# Fitting a helical minibinder to a DUF6916 strand surface

An exposed patch of β-strands poses a mixed chemical problem. Its nonpolar side chains offer surface to bury, but polar and charged groups lie among them, and a partner that displaces their water must offer something in return. The target here, a DUF6916 domain-containing protein from Hoeflea, presents such a site to an 82-residue minibinder. All structures and binding effects described are predicted by computation, and none is measured in the laboratory.

Target sequence: MSADLTVEHFEPLQDRGFTVISADPAQELRLVEVERKGHGERPGGAFSLLWQSSSGAVLPQGIYTMRNEALGEFGVFIVPVGASEAGVRYEAIFA

Starting binder: MSKMQELIQQVNELLDRFLNGDDRDEIFKELEEVARLYKEERKKGGLPEEDIEHFKSVVIYLIVRGEDYGIPGADEIRKLLQ

In silico complex, binder last:
Amino acid sequence: MSADLTVEHFEPLQDRGFTVISADPAQELRLVEVERKGHGERPGGAFSLLWQSSSGAVLPQGIYTMRNEALGEFGVFIVPVGASEAGVRYEAIFA
Amino acid sequence: MSKMQELIQQVNELLDRFLNGDDRDEIFKELEEVARLYKEERKKGGLPEEDIEHFKSVVIYLIVRGEDYGIPGADEIRKLLQ
Repeated sequence: MSADLTVEHFEPLQDRGFTVISADPAQELRLVEVERKGHGERPGGAFSLLWQSSSGAVLPQGIYTMRNEALGEFGVFIVPVGASEAGVRYEAIFA
Repeated sequence: MSKMQELIQQVNELLDRFLNGDDRDEIFKELEEVARLYKEERKKGGLPEEDIEHFKSVVIYLIVRGEDYGIPGADEIRKLLQ
């Protein structure tokens, strides 16, 4: 996980696309939620992110490389937390 | 299997139990025990960086979620990860 990323880097990117480039095939995710947690040791406070995929393929929990046009490439631990007809939701916590 | 790989397997199982809605008090009690064992392994040195990062990632996810549910002990566990 990149220690430099803060909740303020992600808040303007709600509804924007992220690519999990370390997956094969690569997965396209949309950032649907950014939530401040207010606790933890991370500068600026802990936060959680929720992404929505339209693919039915489920990535197992793990550390992946994502790419976003504004942020470039970064490592992140994601957990599949739900699946529906709309696809899979993944959550990350930066703390 | 190395001791560190056993600890990683244990926290992966705790995360699976958490996502399945199992008893949270038991999960976090076990998590603290696993974190104490991790600290002992970390003191020995030589742990692969990827294993450290994976273990910490799972533990951090769980303790932040535990705080959301009002489960105590997150600060103790954070100290064990250092």

Target F77, V79, I63 and I93 make up the nonpolar surface, with target Q61 on one side and target K37, H39, E41 and E91 toward the other. The binder lays helix 3 across this site, supported by helix 1. Below, residues belong to the binder unless marked as the target's. Each round mutates the current lead, initially the starting binder, and is judged against it.

## Helix 1 and the amino terminus

Round 1 makes L15F, replacing a helix 1 leucine that rests on target V79. Upon this mutation, the complex is predicted to form far less readily. The phenylalanine touches target Q61 and V79, while L19 loses its contact with target V79. The broad, rigid ring may fit this space less well than leucine despite reaching more surface. L15 stays.

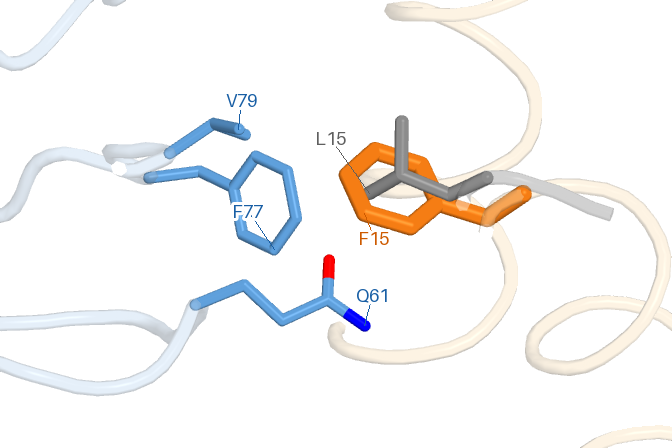
L15F beside target Q61, F77 and V79, with the old side chain in gray, the new one in orange and target residues in blue. Here and below, any dashes link polar atoms that lie close in one sampled model; the text goes by what most predictions agree on, which may be fewer bonds.

Round 2 makes S2T near the amino terminus, where serine has no lasting contact with the target. The mutation leaves predicted binding essentially unchanged. Threonine does not engage the target either, so its extra methyl group presumably has nothing to act on. It is not kept.

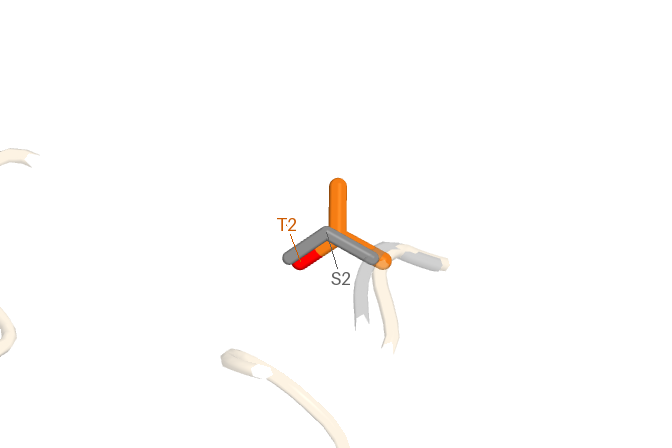
S2T, with no target residue near enough to be drawn.

## Helix 3 and its neighbors on the strands

Round 3 combines S57E/Y61N/E67P/D68Y, all in helix 3. S57 lies against target F77, while Y61 covers target V79, E91 and I93 and hydrogen-bonds to that glutamate. E67 hydrogen-bonds to target H39, and D68 forms a salt bridge with target K37. The set is predicted to render the binder far less potent at binding, and is discarded. No reliable bound arrangement emerges. Loss of the aromatic ring, loss of the ion pair and a proline within the helix are all plausible causes.

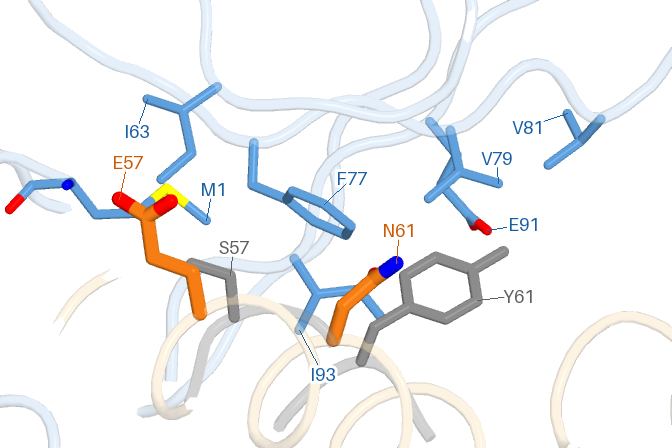
Y61N and S57E laid onto the earlier pose, near target I63, F77, V79, E91 and I93.

Round 4 makes H54W/I60V/E67H/Q82N. Apart from E67, with its hydrogen bond to target H39, the old residues make only glancing contact: H54 with target Q61, I63 and F77, I60 with target A95, and the terminal Q82 with target E41. Upon these mutations, the modelled complex forms less readily, and the current lead stands. Yet W54 spreads over target Q61, G62, I63 and F77, V60 meets target A95, and R78 gains a hydrogen bond to that alanine's backbone. H67 still touches target H39 but without the hydrogen bond. The contacts, mostly gains, do not readily explain the decline.

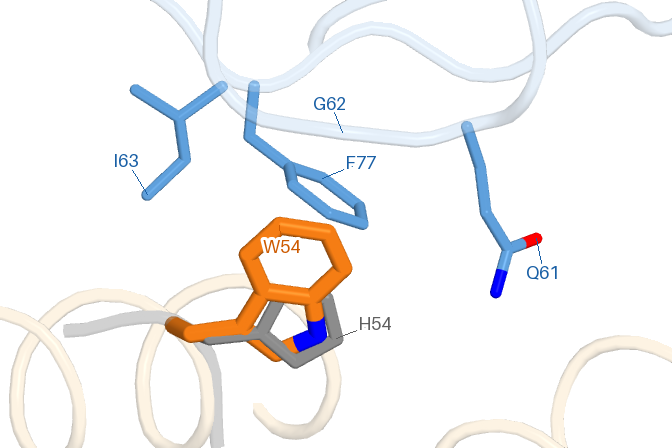
H54W among target Q61, G62, I63 and F77.

Round 5 makes L15P/S57F/V64L/R78E. L15 and S57 contact target V79 and F77 respectively, V64 sits against target H39 and I93, and R78 in helix 4 grazes target G40 and E41. The combination greatly weakens predicted binding and is dropped. The binder can no longer be placed with confidence. Proline may disrupt helix 1, and larger side chains at 57 and 64 may crowd the interface, but these effects cannot be separated.

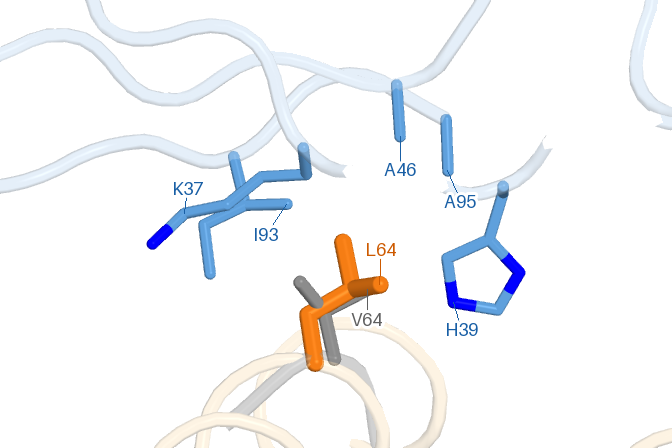
V64L near target K37, H39, A46, I93 and A95.

Round 6 makes L15Y/D16P/V58T/R78K. L15 and V58 supply nonpolar contact to target V79 and F77 respectively, whereas D16 only brushes target Q61, as R78 does target G40 and E41. These mutations render the binder far less potent in predicted binding, and none is kept. Y15 reaches target Q61, V79 and P80, hydrogen-bonding to the backbone of the last, and L19 shifts from target V79 to target V81. T58 scarcely meets target F77, and P16 and K78 make no lasting contact. The result echoes the ring at 15 in round 1, although a helical proline and a more polar residue at 58 could also be responsible.

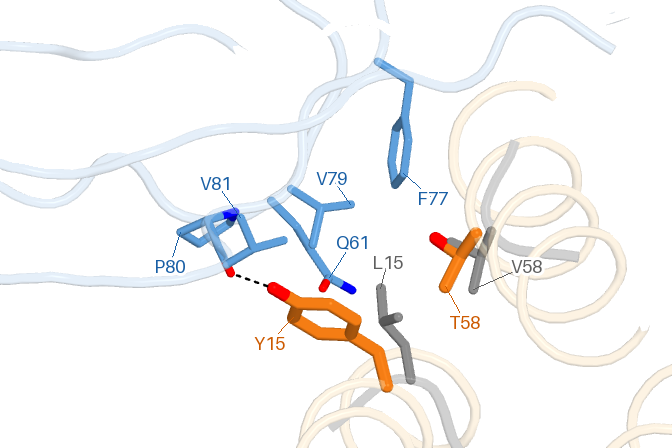
L15Y and V58T with target Q61, F77, V79, P80 and V81.

Round 7 makes Y61K alone, at the tyrosine that spans target V79 and I93 and hydrogen-bonds to target E91. Upon Y61K, the complex is expected to form far less readily, and no dependable binding geometry is found. Lysine could in principle pair with the glutamate, but its flexible chain is a poor substitute for a flat ring. The site probably favors the way tyrosine buries nonpolar surface while satisfying a polar neighbor. Y61 stays.

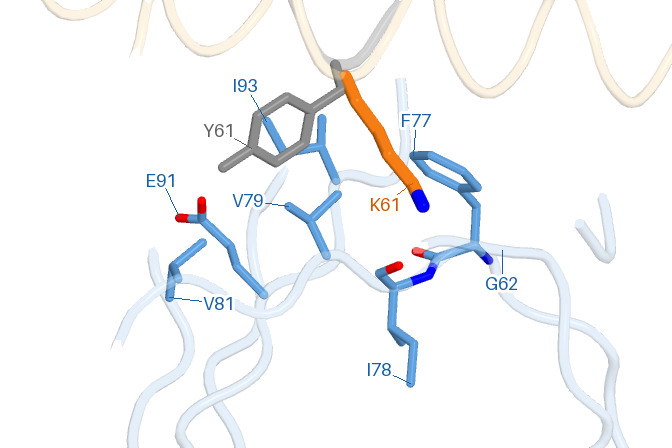
Y61K laid onto the earlier pose, near target F77, V79, V81, E91 and I93.

Round 8 makes L15S/V64S/R65L/R78T. L15 touches target V79, V64 touches target H39 and I93, and R78 skims target G40 and E41. R65 leans on target I93 and forms a salt bridge with target E91, though it lies near the like charge of target K37. The set sharply weakens computed binding, leaves no trustworthy model of the complex, and is discarded. Any relief of repulsion is probably outweighed by losing the salt bridge and exchanging nonpolar side chains for serines.

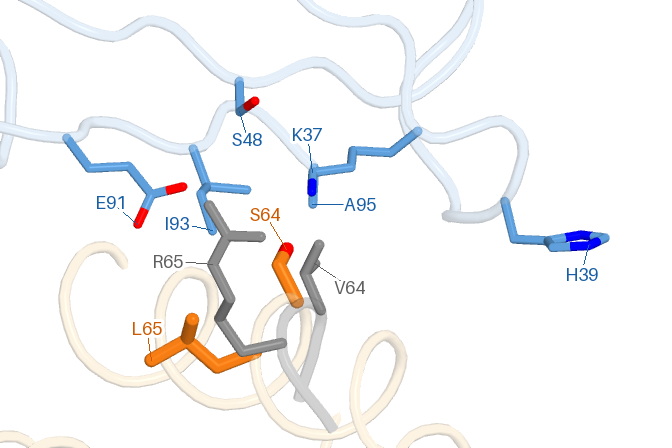
V64S and R65L near target K37, H39, E91 and I93.

## The flanks and the center of the site

Round 9 makes E50D/E67R/A74L/K79A. Only E67 engages the target, at target H39; E50 in helix 3 and A74 and K79 in helix 4 have no persistent contact. The mutations are predicted to render the binder more potent at binding, and all four enter the current lead. R67 gives up the hydrogen bond and only grazes target G40, while the other new residues stay off the target. Elsewhere, L15 gains target F77 and R78 hydrogen-bonds to the backbone of target A95, but both also happen in round 4. A positive charge near target E41 may help, or leucine and alanine may settle helix 4. No single mutation can be credited.

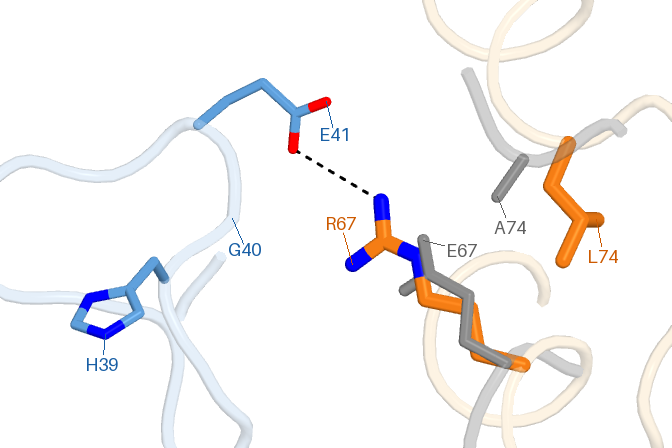
E67R and A74L beside target H39, G40 and E41.

Round 10 makes N12D/A35V/L37Q/G70N. N12 in helix 1 hydrogen-bonds to target Q61, while the others, in helix 2 and a loop, make no lasting contact. Upon these mutations, the complex is predicted to form about as readily, and the current lead is retained. D12 preserves the hydrogen bond, as expected if an oxygen acceptor is sufficient there. The other new residues remain uninvolved, and R78 loses its bond to target A95 with no evident net cost.

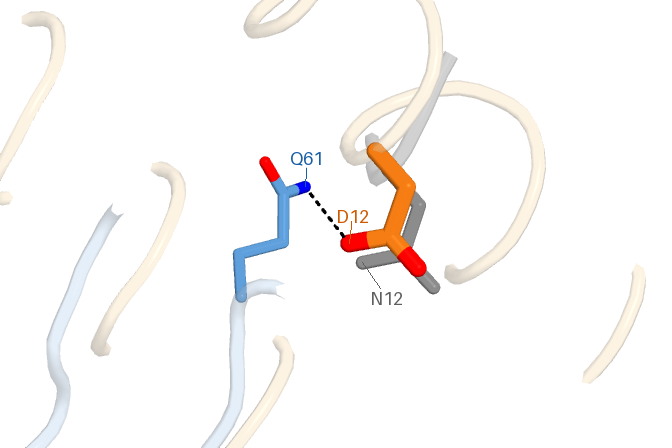
N12D next to target Q61.

Round 11 makes H54Y, at the helix 3 histidine that lightly touches target Q61, G62, I63 and F77. The mutation strengthens predicted binding and joins the current lead. Y54 rests on target F77 and hydrogen-bonds to target Q61, although L15 loses target F77 and L19 loses target V79. Tyrosine seems suited to this boundary between nonpolar and polar surface. The tryptophan of round 4 offers packing without the hydrogen bond, though its accompanying mutations blur the comparison.

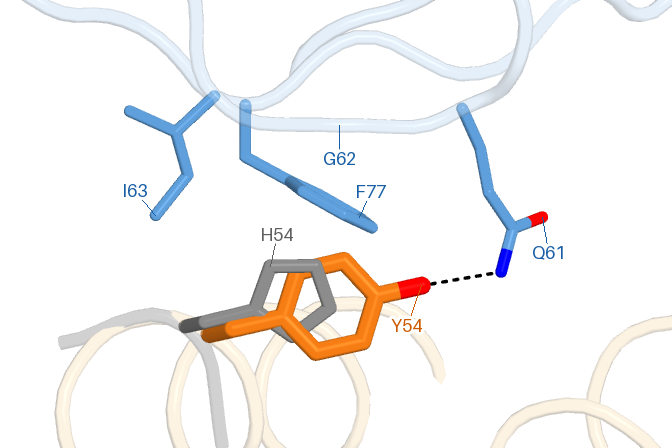
H54Y among target Q61, G62, I63 and F77.

Round 12 makes E53V/Y61E/V64L/D68N along helix 3. In the current lead, E53 lies on target I63, Y61 touches target F77 as well as its earlier partners, V64 meets target K37 and I93, and D68 pairs with target K37. The set is expected to render the binder far less potent at binding, and is rejected. No convincing bound structure results. Y61E is a likely contributor, since it removes the ring and would put a carboxylate beside target E91, but D68N also forfeits a salt bridge.

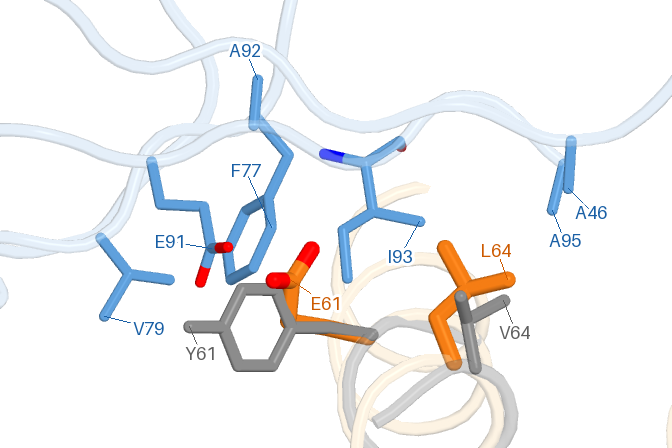
Y61E and V64L laid onto the earlier pose, near target F77, V79, E91 and I93.

## Helices 3 and 4, from the target's loop to its carboxyl end

Round 13 makes R78K. The arginine now lies against target E41, forms a salt bridge with it and hydrogen-bonds to the backbone of target A95. Upon R78K, the modelled complex forms about as readily. Lysine keeps the packing and the salt bridge but not the backbone bond, and Y54 gains contact with target I63. Positive charge therefore appears to be enough here. The current lead keeps R78.

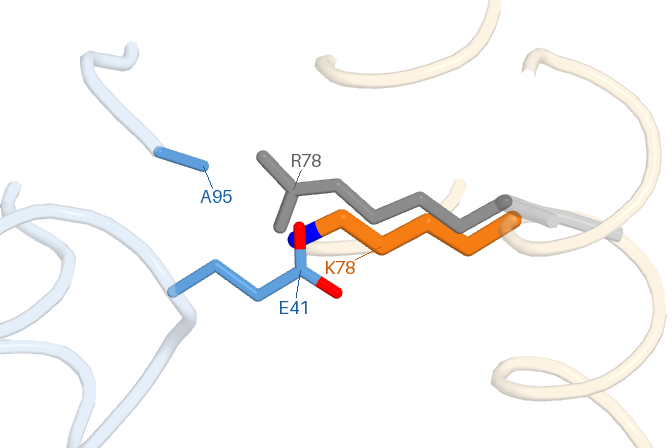
R78K with target E41 and A95.

Round 14 makes Y61K in the present background, where the tyrosine covers target F77, V79 and I93 and hydrogen-bonds to target E91. The mutation severely weakens predicted binding, and the binder's position is again uncertain. The changes adopted since round 7, including Y54, apparently cannot make up for this ring, so Y61 remains.

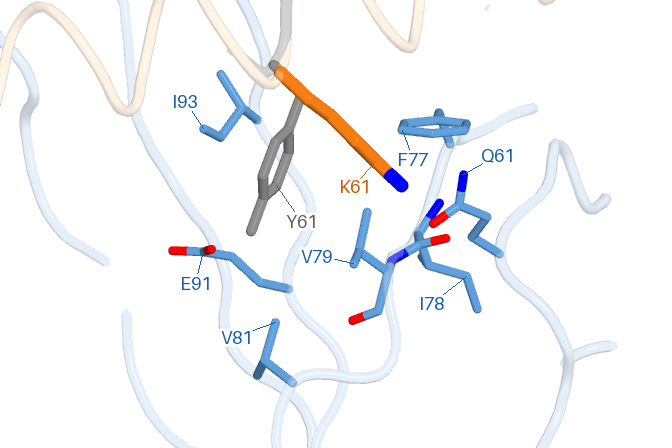
Y61K laid onto the earlier pose, near target Q61, F77, V79, E91 and I93.

Round 15 makes Y54H/R67E/L74A/A79K, restoring four starting residues. Y54 engages target Q61 and F77, R67 now forms a salt bridge with target E41, and L74 and A79 lie off the target. The reversions are predicted to render the binder far less potent at binding, and are not adopted. H54 merely brushes target Q61 and I63, and E67 hardly reaches target H39. V64 loses target K37, while R78 loses its packing against target E41 and its bond to target A95. The decline plausibly reflects undoing both earlier gains, and suggests that E50D, which remains, cannot sustain them alone.

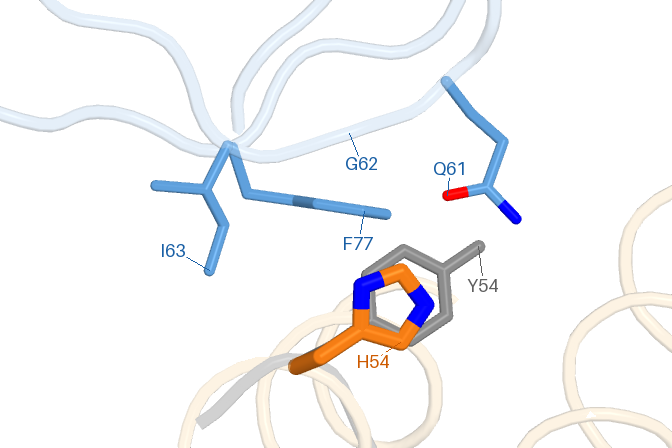
Y54H among target Q61, G62, I63 and F77.

Round 16 makes D22E/D50S/Y54K/I71E. Only Y54 has steady partners, target Q61 and F77; D50 in helix 3 and the loop residues D22 and I71 have none. Upon these mutations, the complex is computed to form less readily, and the current lead stands. K54 only grazes target I63, and R78 loses its bond to target A95, although N12 and L15 gain contacts around target Q61 and F77. Loss of the tyrosine is the simplest explanation, but a charge in place of I71 might also disturb the binder's fold.

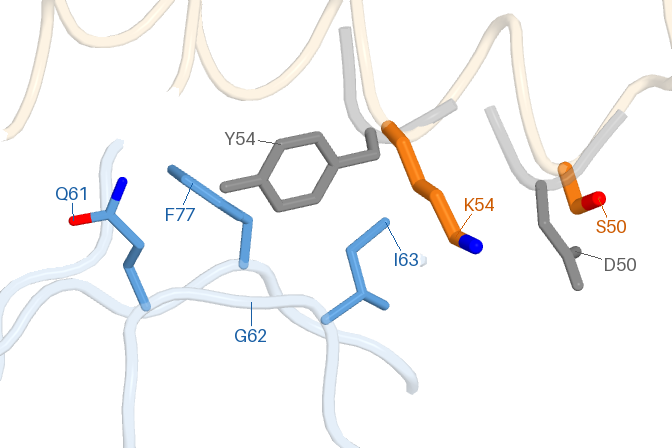
Y54K and D50S near target Q61, G62, I63 and F77.

Round 17 makes I60K, at a helix 3 isoleucine that just reaches target A95. The mutation leaves predicted binding about the same and is not kept. K60 lies against target A95, and Y54 picks up target I63. At this margin lysine can probably lend its hydrocarbon stem to the interface while keeping its charge in water.

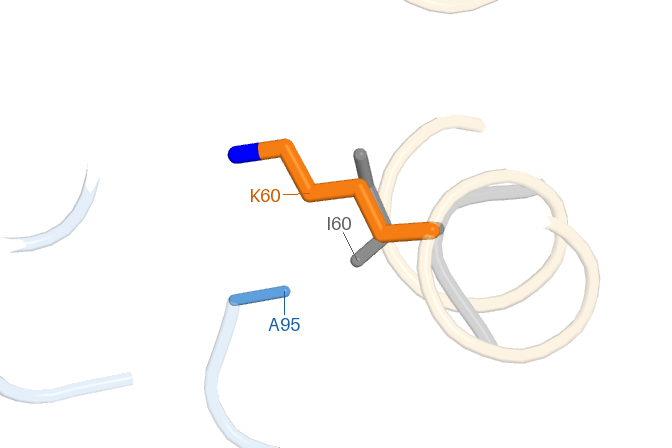
I60K beside target A95.

## The interface as a whole

The best design is the lead established in round 11. It carries E50D/H54Y/E67R/A74L/K79A and is predicted to bind far better than the starting binder, with a confidently modelled interface.

Final binder: MSKMQELIQQVNELLDRFLNGDDRDEIFKELEEVARLYKEERKKGGLPEDDIEYFKSVVIYLIVRGRDYGIPGLDEIRALLQ

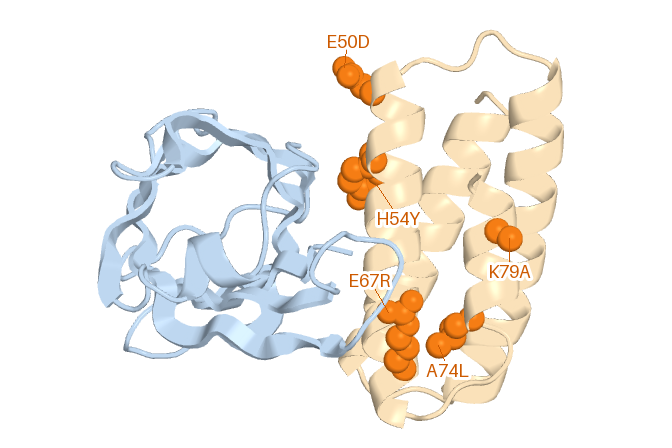
The final complex, with the target in pale blue, the binder in pale orange and the side chains that differ from the start as orange spheres.

The predictions favor a helix that covers the target's nonpolar strands while satisfying their polar neighbors. The clearest evidence concerns two tyrosines: Y61, which spans target F77, V79 and I93 and hydrogen-bonds to target E91, and Y54, which links target F77 and Q61. Leucine is preferred to phenylalanine at 15, against target V79. Compact S57, V58 and V64 fill in around the rings, and E53 rests on target I63, though these are changed only in combinations.

At the rim, the favored design matches charges: R65 with target E91, D68 with target K37, and R67 and R78 with target E41. Lysine serves about equally at 78 and is tolerated at 60, and position 12 appears to accept asparagine or aspartate opposite target Q61. The predictions disfavor replacing Y61 with a charged or small polar residue. With less certainty, they also argue against prolines within the helices, extra bulk at 57 and 64, and polar replacements for the aliphatic contacts. Added contact alone is a poor guide at this site, where predicted binding is best when each side chain matches the chemistry it covers.